Mutating a minibinder against ribosome maturation factor RimM

Target, RimM: MANYFNIGKLAAAYGTDGEFVLRHSLGKKTALKDITAVFIEERKDSFMPYFIQKAKAKDAENTYLKLEGIDTREATRVLMQKGVYLEEADFKGLASSAAPLSLLGFKVEDKEAGLLGEIEEIIEMPQQVLAKVMFKEQEMLLPLNEQTLLKIDKKQQIVYLELPDGLLDIYLGK

Starting binder: GFFDLLEAVPVELFSDEEIERAVEYYAELYFQSLGGKPPTEKKARIFRRFAREYFKRERRRRRRRQQ

Here is the predicted structure of the unmutated complex.
Amino acid sequence: MANYFNIGKLAAAYGTDGEFVLRHSLGKKTALKDITAVFIEERKDSFMPYFIQKAKAKDAENTYLKLEGIDTREATRVLMQKGVYLEEADFKGLASSAAPLSLLGFKVEDKEAGLLGEIEEIIEMPQQVLAKVMFKEQEMLLPLNEQTLLKIDKKQQIVYLELPDGLLDIYLGK
Amino acid sequence: GFFDLLEAVPVELFSDEEIERAVEYYAELYFQSLGGKPPTEKKARIFRRFAREYFKRERRRRRRRQQ
């Protein structure tokens, strides 16, 4: 029997095209990246798969979620307030990606600026994770989130980022 | 939805082979309802596993009530 892990519920309808607000207990922003399906317990012990068409992080407790086959506001009504679950592998993968301390010592490479240095400290805050990197004798606090993270190469120990426009200019100054 | 379609199915009478055929049939209906585009192999496996687990659990539940 597959194990399902509750991550929250479909708390509200959003828009007119069948989108939901998923209220979740993960404590950080998530766009459910690389997750194919969520499971909704529509009947006791029956976890119906719904395939994610798109998802967008809103904040640390909410994600905008569009499910295949749910295409109108009316259609969302039957799923409203239902618990949302992930399979064990997806849940552990999501939790693993939320273990930023494992990145200590990794090199950081920005898409535009190239190699920035190694992560010396991970600072976890309620709504963001920052990686401290020393570059050209400047202390930089680099945001690590679904918008900035391009990929993590654990074998070469490199974190690839696309940092917000102008961030490096602030740190490097004039 | 899916559960409504299955309410009238006499799953308590199904063999394991009949369950497999039902899984394939209802998977086709389900993915057709999403616009008729063929599912990826991963989506198909996820749905078939759910459907198979549901049919087997429901068969056990209905057979137990008849005892």

All structures and binding effects here are computed estimates, untested by experiment.

1. If Tyr30 to Glu and Lys43 to Tyr went into the starting binder, would the complex be more or less stable? Result: Much less stable, by prediction. In the parent sequence, Tyr30 (helix 2) touches target Met48 and Phe51, while Lys43 (helix 3) touches target Thr36 and Phe51 and forms a salt bridge with Glu68. The variant cannot be placed reliably. Charge beside nonpolar residues or loss of the bridge could be responsible.

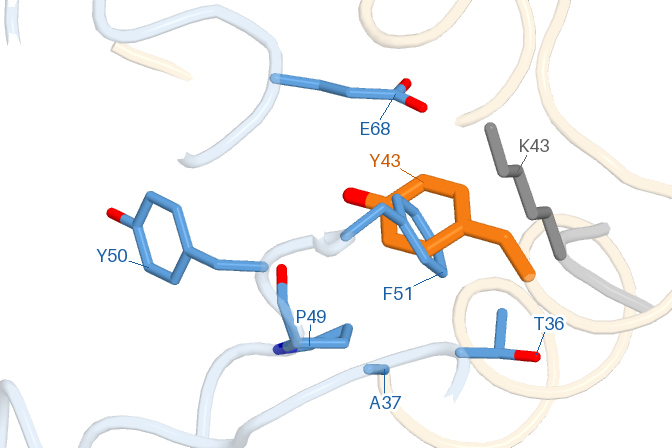
Lys43 to Tyr, overlaid on the earlier pose near target Thr36, Phe51 and Glu68, with the old side chain gray, the new orange and target residues blue. Throughout, dashed lines are the polar contacts of just the one model drawn; a bond that most other predictions lack is treated as absent in the text.

2. What do Tyr30 to Ile and Arg57 to His do to the strength of the complex? Result: They are predicted to weaken it. Ile30 loses the ring's contacts with target Met48 and Phe51. His57, in helix 3, loses arginine's hydrogen bonds to target Ser46 and the Asp45 backbone. Both replacements may be too short, but their effects cannot be separated.

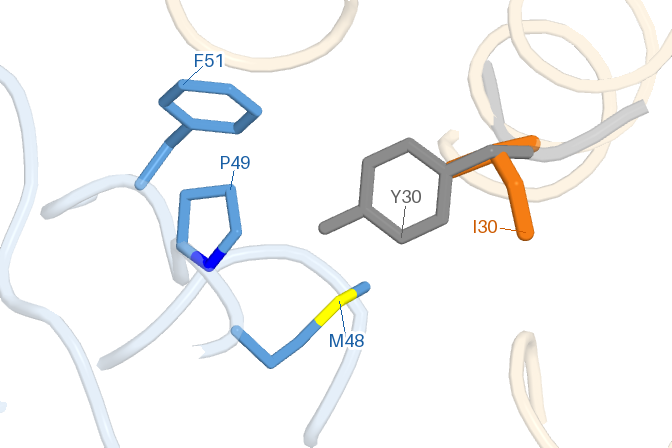
Tyr30 to Ile, with target Met48, Pro49 and Phe51.

3. How does binding shift, if at all, with Asp4 to Glu and Phe50 to Gln? Result: Predicted binding shifts downward. Position 4, in helix 1, gives up only a faint contact with target Arg43. Phe50, in helix 3, lies against target Phe47, Met48 and Pro49. Gln50 keeps Pro49, reaches Phe39 and hydrogen-bonds to Tyr4 and the Phe47 backbone, but binder residues 3, 30 and 46 each lose a contact. Polar bonds may be a poor exchange for the ring's nonpolar surface.

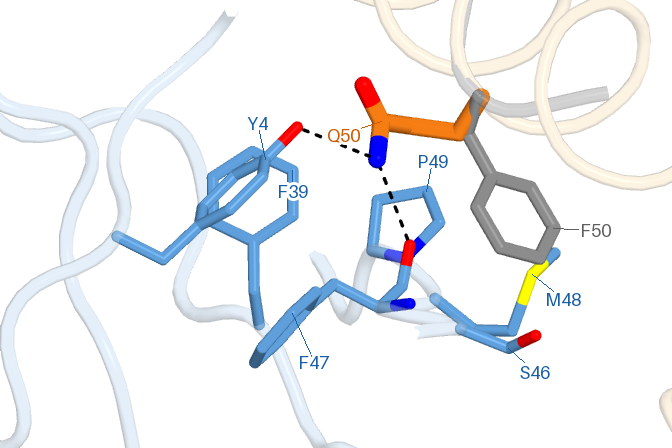
Phe50 to Gln, with target Tyr4, Phe39, Phe47, Met48 and Pro49.

4. Do Lys43 to Tyr and Ile46 to Ser cost us anything in binding? Result: Yes, a great deal of predicted binding is lost. Ile46, in helix 3, normally fits among target Thr36, Ala37, Phe39, Pro49 and Phe51, a patch that small, polar serine would probably leave unfilled. As in design 1, which shares Tyr43, no dependable pose emerges, so serine cannot be singled out.

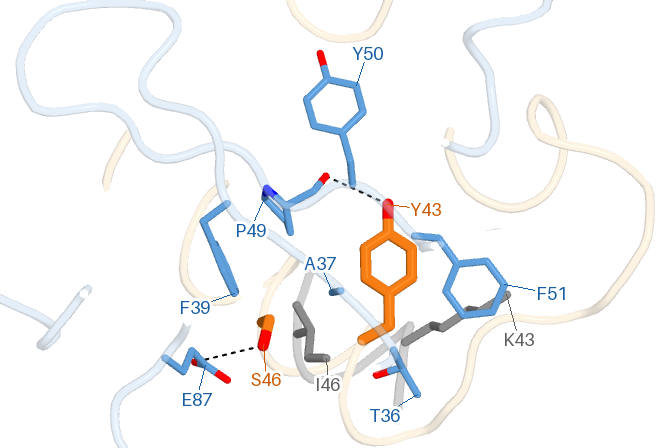
Lys43 to Tyr and Ile46 to Ser, with target Thr36, Phe39, Pro49 and Phe51.

5. Does Phe3 to Met affect how the binder binds the target? Result: It seems to, as predicted binding improves. In helix 1, Met3 keeps the contacts with target Glu42, Arg43 and Met48 and drops Ser46. Binder Tyr30 gains a hydrogen bond to the target's Pro49 backbone. Flexible methionine may let the binder settle more comfortably than a rigid ring does. This design becomes the parent sequence.

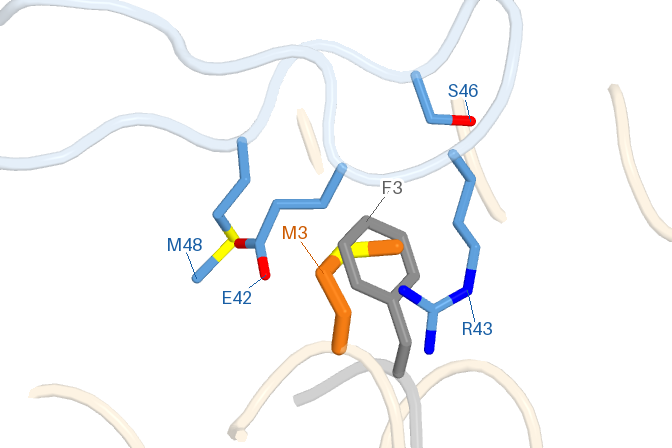
Phe3 to Met, with target Glu42, Arg43, Ser46 and Met48.

6. Would Glu7 to Trp and Arg57 to Glu make the complex more or less stable? Result: Less stable in the model. Trp7, in helix 1, still touches target Arg43 but cannot form glutamate's salt bridge. Glu57 loses the hydrogen bonds to target Asp45 and Ser46, and its charge may be repelled by Asp45. Either mutation could explain the decline.

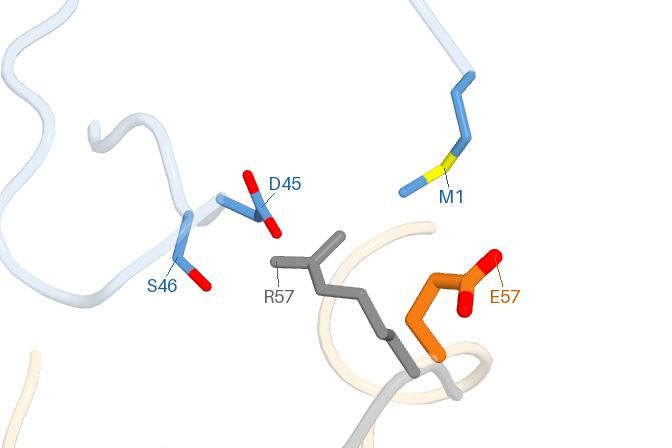
Arg57 to Glu, with target Met1, Asp45 and Ser46.

7. What do Ile46 to Thr and Glu53 to Gln do to the strength of the complex? Result: They are expected to weaken it. Thr46 retains target Phe39, Pro49 and Phe51 but loses Thr36 and Ala37, and binder Arg57 loses its bond to target Ser46. Position 53, in helix 3, only grazes target Ala2 and Tyr4 either way, so the smaller, more polar threonine is the likelier cause.

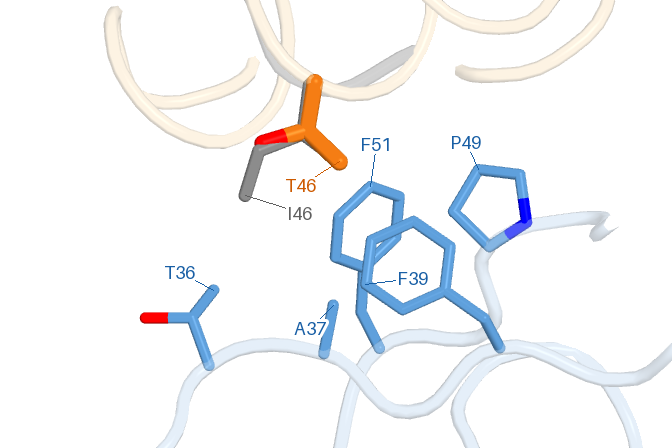
Ile46 to Thr, with target Thr36, Ala37, Phe39, Pro49 and Phe51.

8. How does binding shift, if at all, with Glu28 to Asp? Result: It shows no predicted shift. Neither side chain at this helix 2 position makes lasting contact with the target, and the charge is conserved. The parent sequence stays.

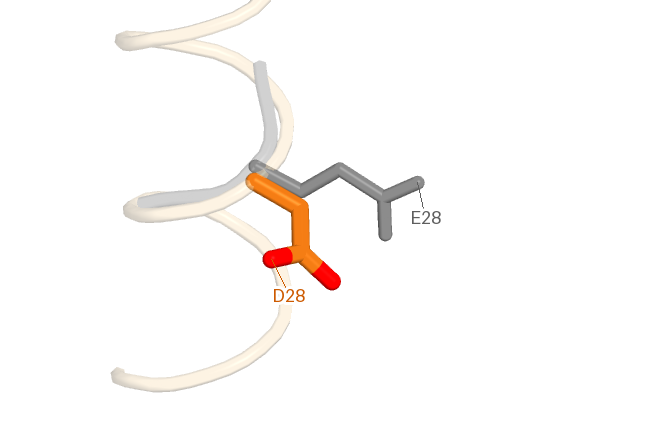
Glu28 to Asp, with no target residue near enough to draw.

9. Does Leu34 to Arg cost us anything in binding? Result: Yes, the predicted loss is large. Leu34, in helix 2, rests against target Glu68. Arginine might seem a natural partner for that acid, yet it forms no salt bridge and touches target Gly69 instead. The site appears to suit a compact nonpolar side chain.

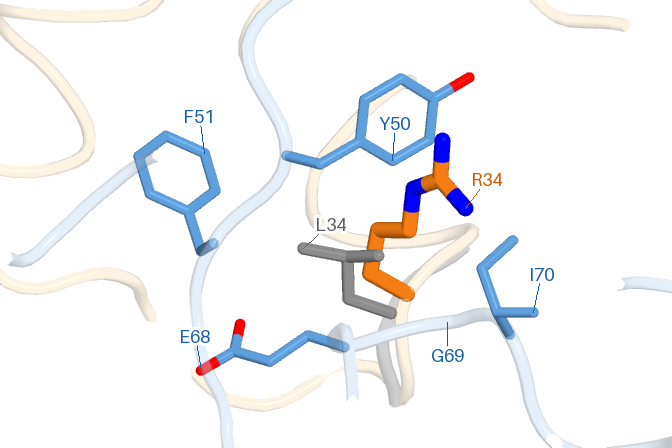
Leu34 to Arg, with target Phe51, Glu68 and Gly69.

10. Do Arg49 to Lys and Phe50 to Met affect binding? Result: They seem to, as modeled binding weakens sharply. In helix 3, Lys49 preserves the salt bridge to target Glu87, while Met50 keeps target Met48 and Pro49 but loses Phe47. Binder Leu34 gains target Phe51, and binder Met3 loses target Glu42. The missing aromatic contact is a plausible cause, though lysine may contribute.

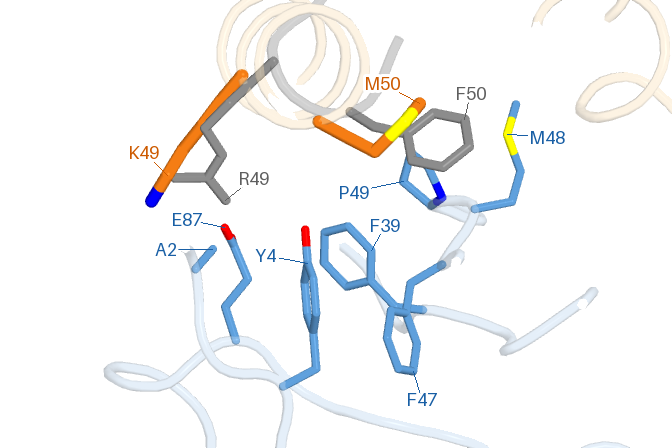
Arg49 to Lys and Phe50 to Met, with target Phe47, Met48, Pro49 and Glu87.

11. With Tyr25 to Glu and Ala51 to Leu, would the complex be more or less stable? Result: More stable, by prediction. Neither position 25 (helix 2) nor 51 (helix 3) steadily touches the target, before or after. Binder Phe47 adds target Pro49 and Phe51 to its Met48 contact, while binder Tyr30 loses its hydrogen bond and binder Tyr54 loses target Ser46. The helices may settle differently, but the contacts do not show which mutation helps. Both join Met3 in the parent sequence.

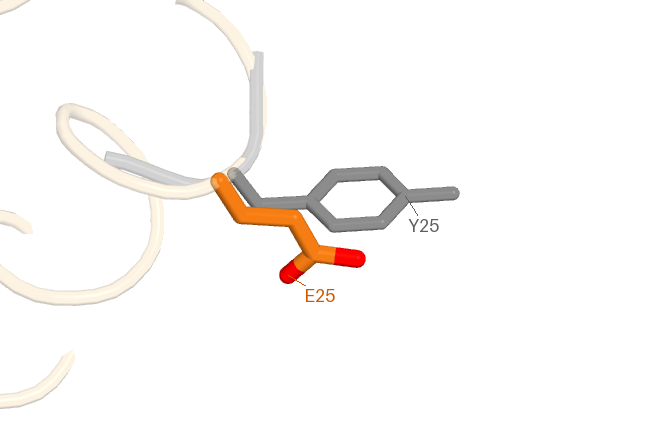
Tyr25 to Glu, with no target residue in drawing range.

12. What does Lys43 to Glu do to the strength of the complex? Result: It greatly weakens the modeled complex. Lys43 touches target Phe51 and pairs with Glu68, which would probably repel glutamate. The binder adopts a different pose, where Glu43 forms a salt bridge with target Arg43, hydrogen-bonds to Ser46 and touches Met48. These contacts apparently fail to compensate.

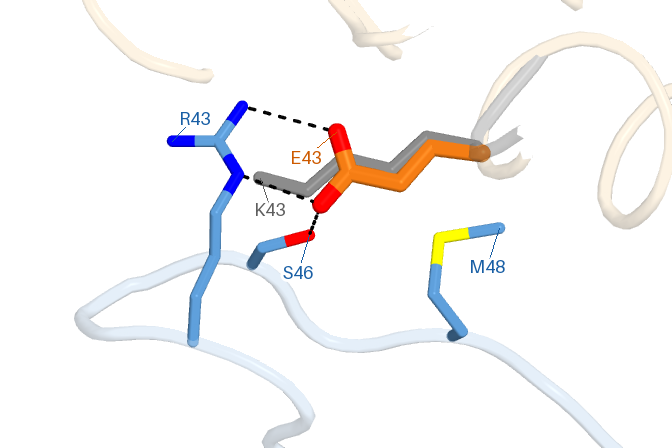
Lys43 to Glu, with the old binder overlaid on the new pose near target Arg43, Ser46 and Met48.

13. How does binding shift, if at all, with Phe2 to Tyr? Result: Predicted binding stays level. Either ring in helix 1 lies against target Met48, so the added hydroxyl seems tolerated. Binder Tyr54 regains target Ser46 without evident benefit, and the parent sequence keeps Phe2.

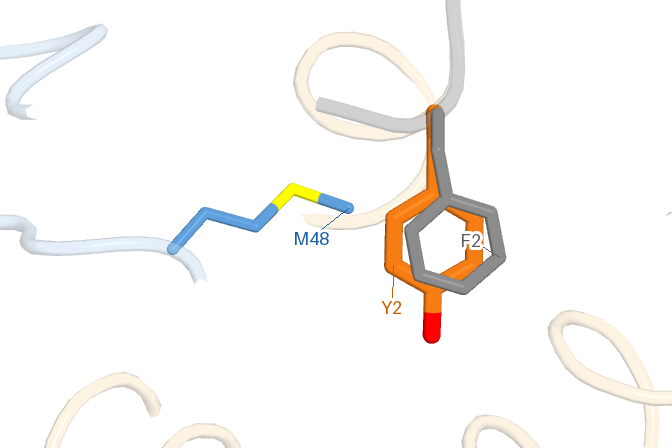
Phe2 to Tyr, with target Met48.

14. Does Arg57 to Lys cost us anything in binding? Result: No, predicted binding holds. In this parent sequence, Arg57 leans against target Asp45 and hydrogen-bonds to its backbone. Lysine, also long and positive, keeps only the hydrogen bond. The mutation is not carried forward.

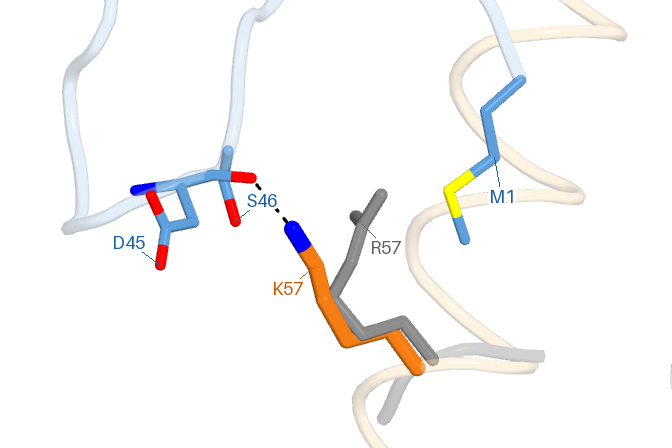
Arg57 to Lys, with target Met1, Asp45 and Ser46.

15. Does Phe50 to Leu affect binding? Result: It seems to, as predicted binding drops steeply. Without the ring against target Phe47, Met48 and Pro49, the model finds no convincing placement. Leucine is also nonpolar, so this single mutation suggests that the ring's size and flat shape matter.

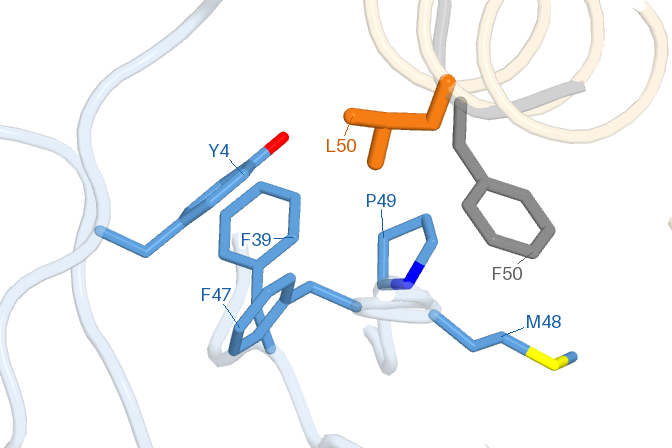
Phe50 to Leu, overlaid on the earlier pose near target Phe47, Met48 and Pro49.

16. Would Phe31 to Arg make the complex more or less stable? Result: Far less stable in the model. Phe31, in helix 2, meets target Phe51, whereas Arg31 finds no steady partner. Binder Leu34 also loses target Glu68. Removing the ring probably loosens this nonpolar cluster.

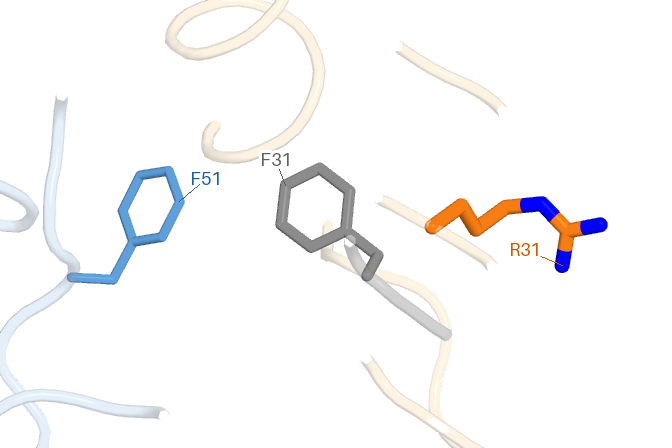
Phe31 to Arg, with target Phe51.

17. What does Arg57 to Tyr do to the strength of the complex? Result: Nothing notable is predicted. Tyr57 loses the hydrogen bond and merely brushes target Asp45, while binder Tyr54 regains target Ser46. That bond thus looks dispensable here, which cautions against blaming position 57 alone for designs 2 and 6. The parent sequence keeps arginine.

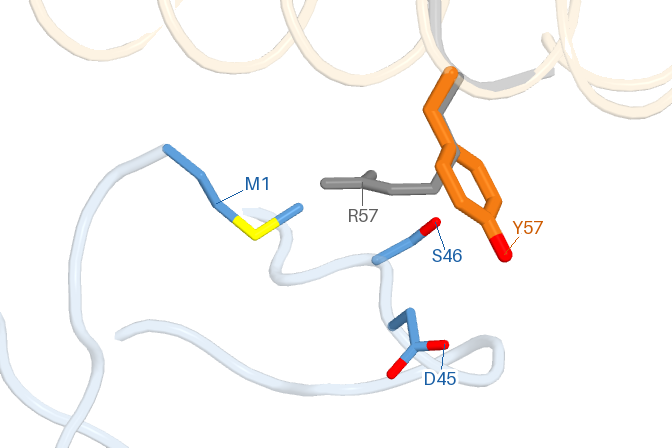
Arg57 to Tyr, with target Met1, Asp45 and Ser46.

Design 11 is the best overall. It carries Phe3 to Met, Tyr25 to Glu and Ala51 to Leu, has a confidently modeled interface, and is predicted to bind far better than the start.

Final binder: GFMDLLEAVPVELFSDEEIERAVEEYAELYFQSLGGKPPTEKKARIFRRFLREYFKRERRRRRRRQQ

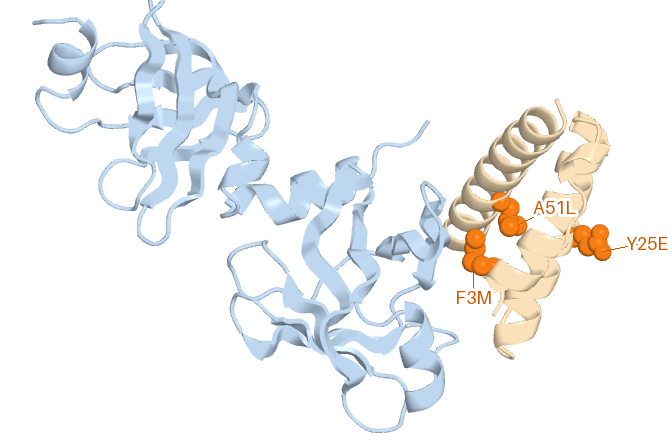
The final complex, with the target pale blue, the binder pale orange and side chains that differ from the start as orange spheres.

The predictions favor nonpolar coverage of the target's strand residues Phe39, Phe47, Met48, Pro49 and Phe51. On the binder, that means aromatic rings at 31 and 50, probably also at 30 and 47, and a branched hydrophobic residue such as Ile46. Around this core, they favor Lys43 and Leu34 by target Glu68, and flexible Met3 by target Arg43. Salt bridges from binder Asp4 and Glu7 to target Arg43, and from binder Arg49 to target Glu87, are present but never tested alone. Binder positions 2, 28 and 57 tolerate the single mutations tried, and Glu25 with Leu51 appears to help indirectly. The predictions disfavor replacing Phe50, putting arginine at 31 or 34, reversing the charge at 43 and, less certainly, placing smaller or more polar residues at 30 and 46.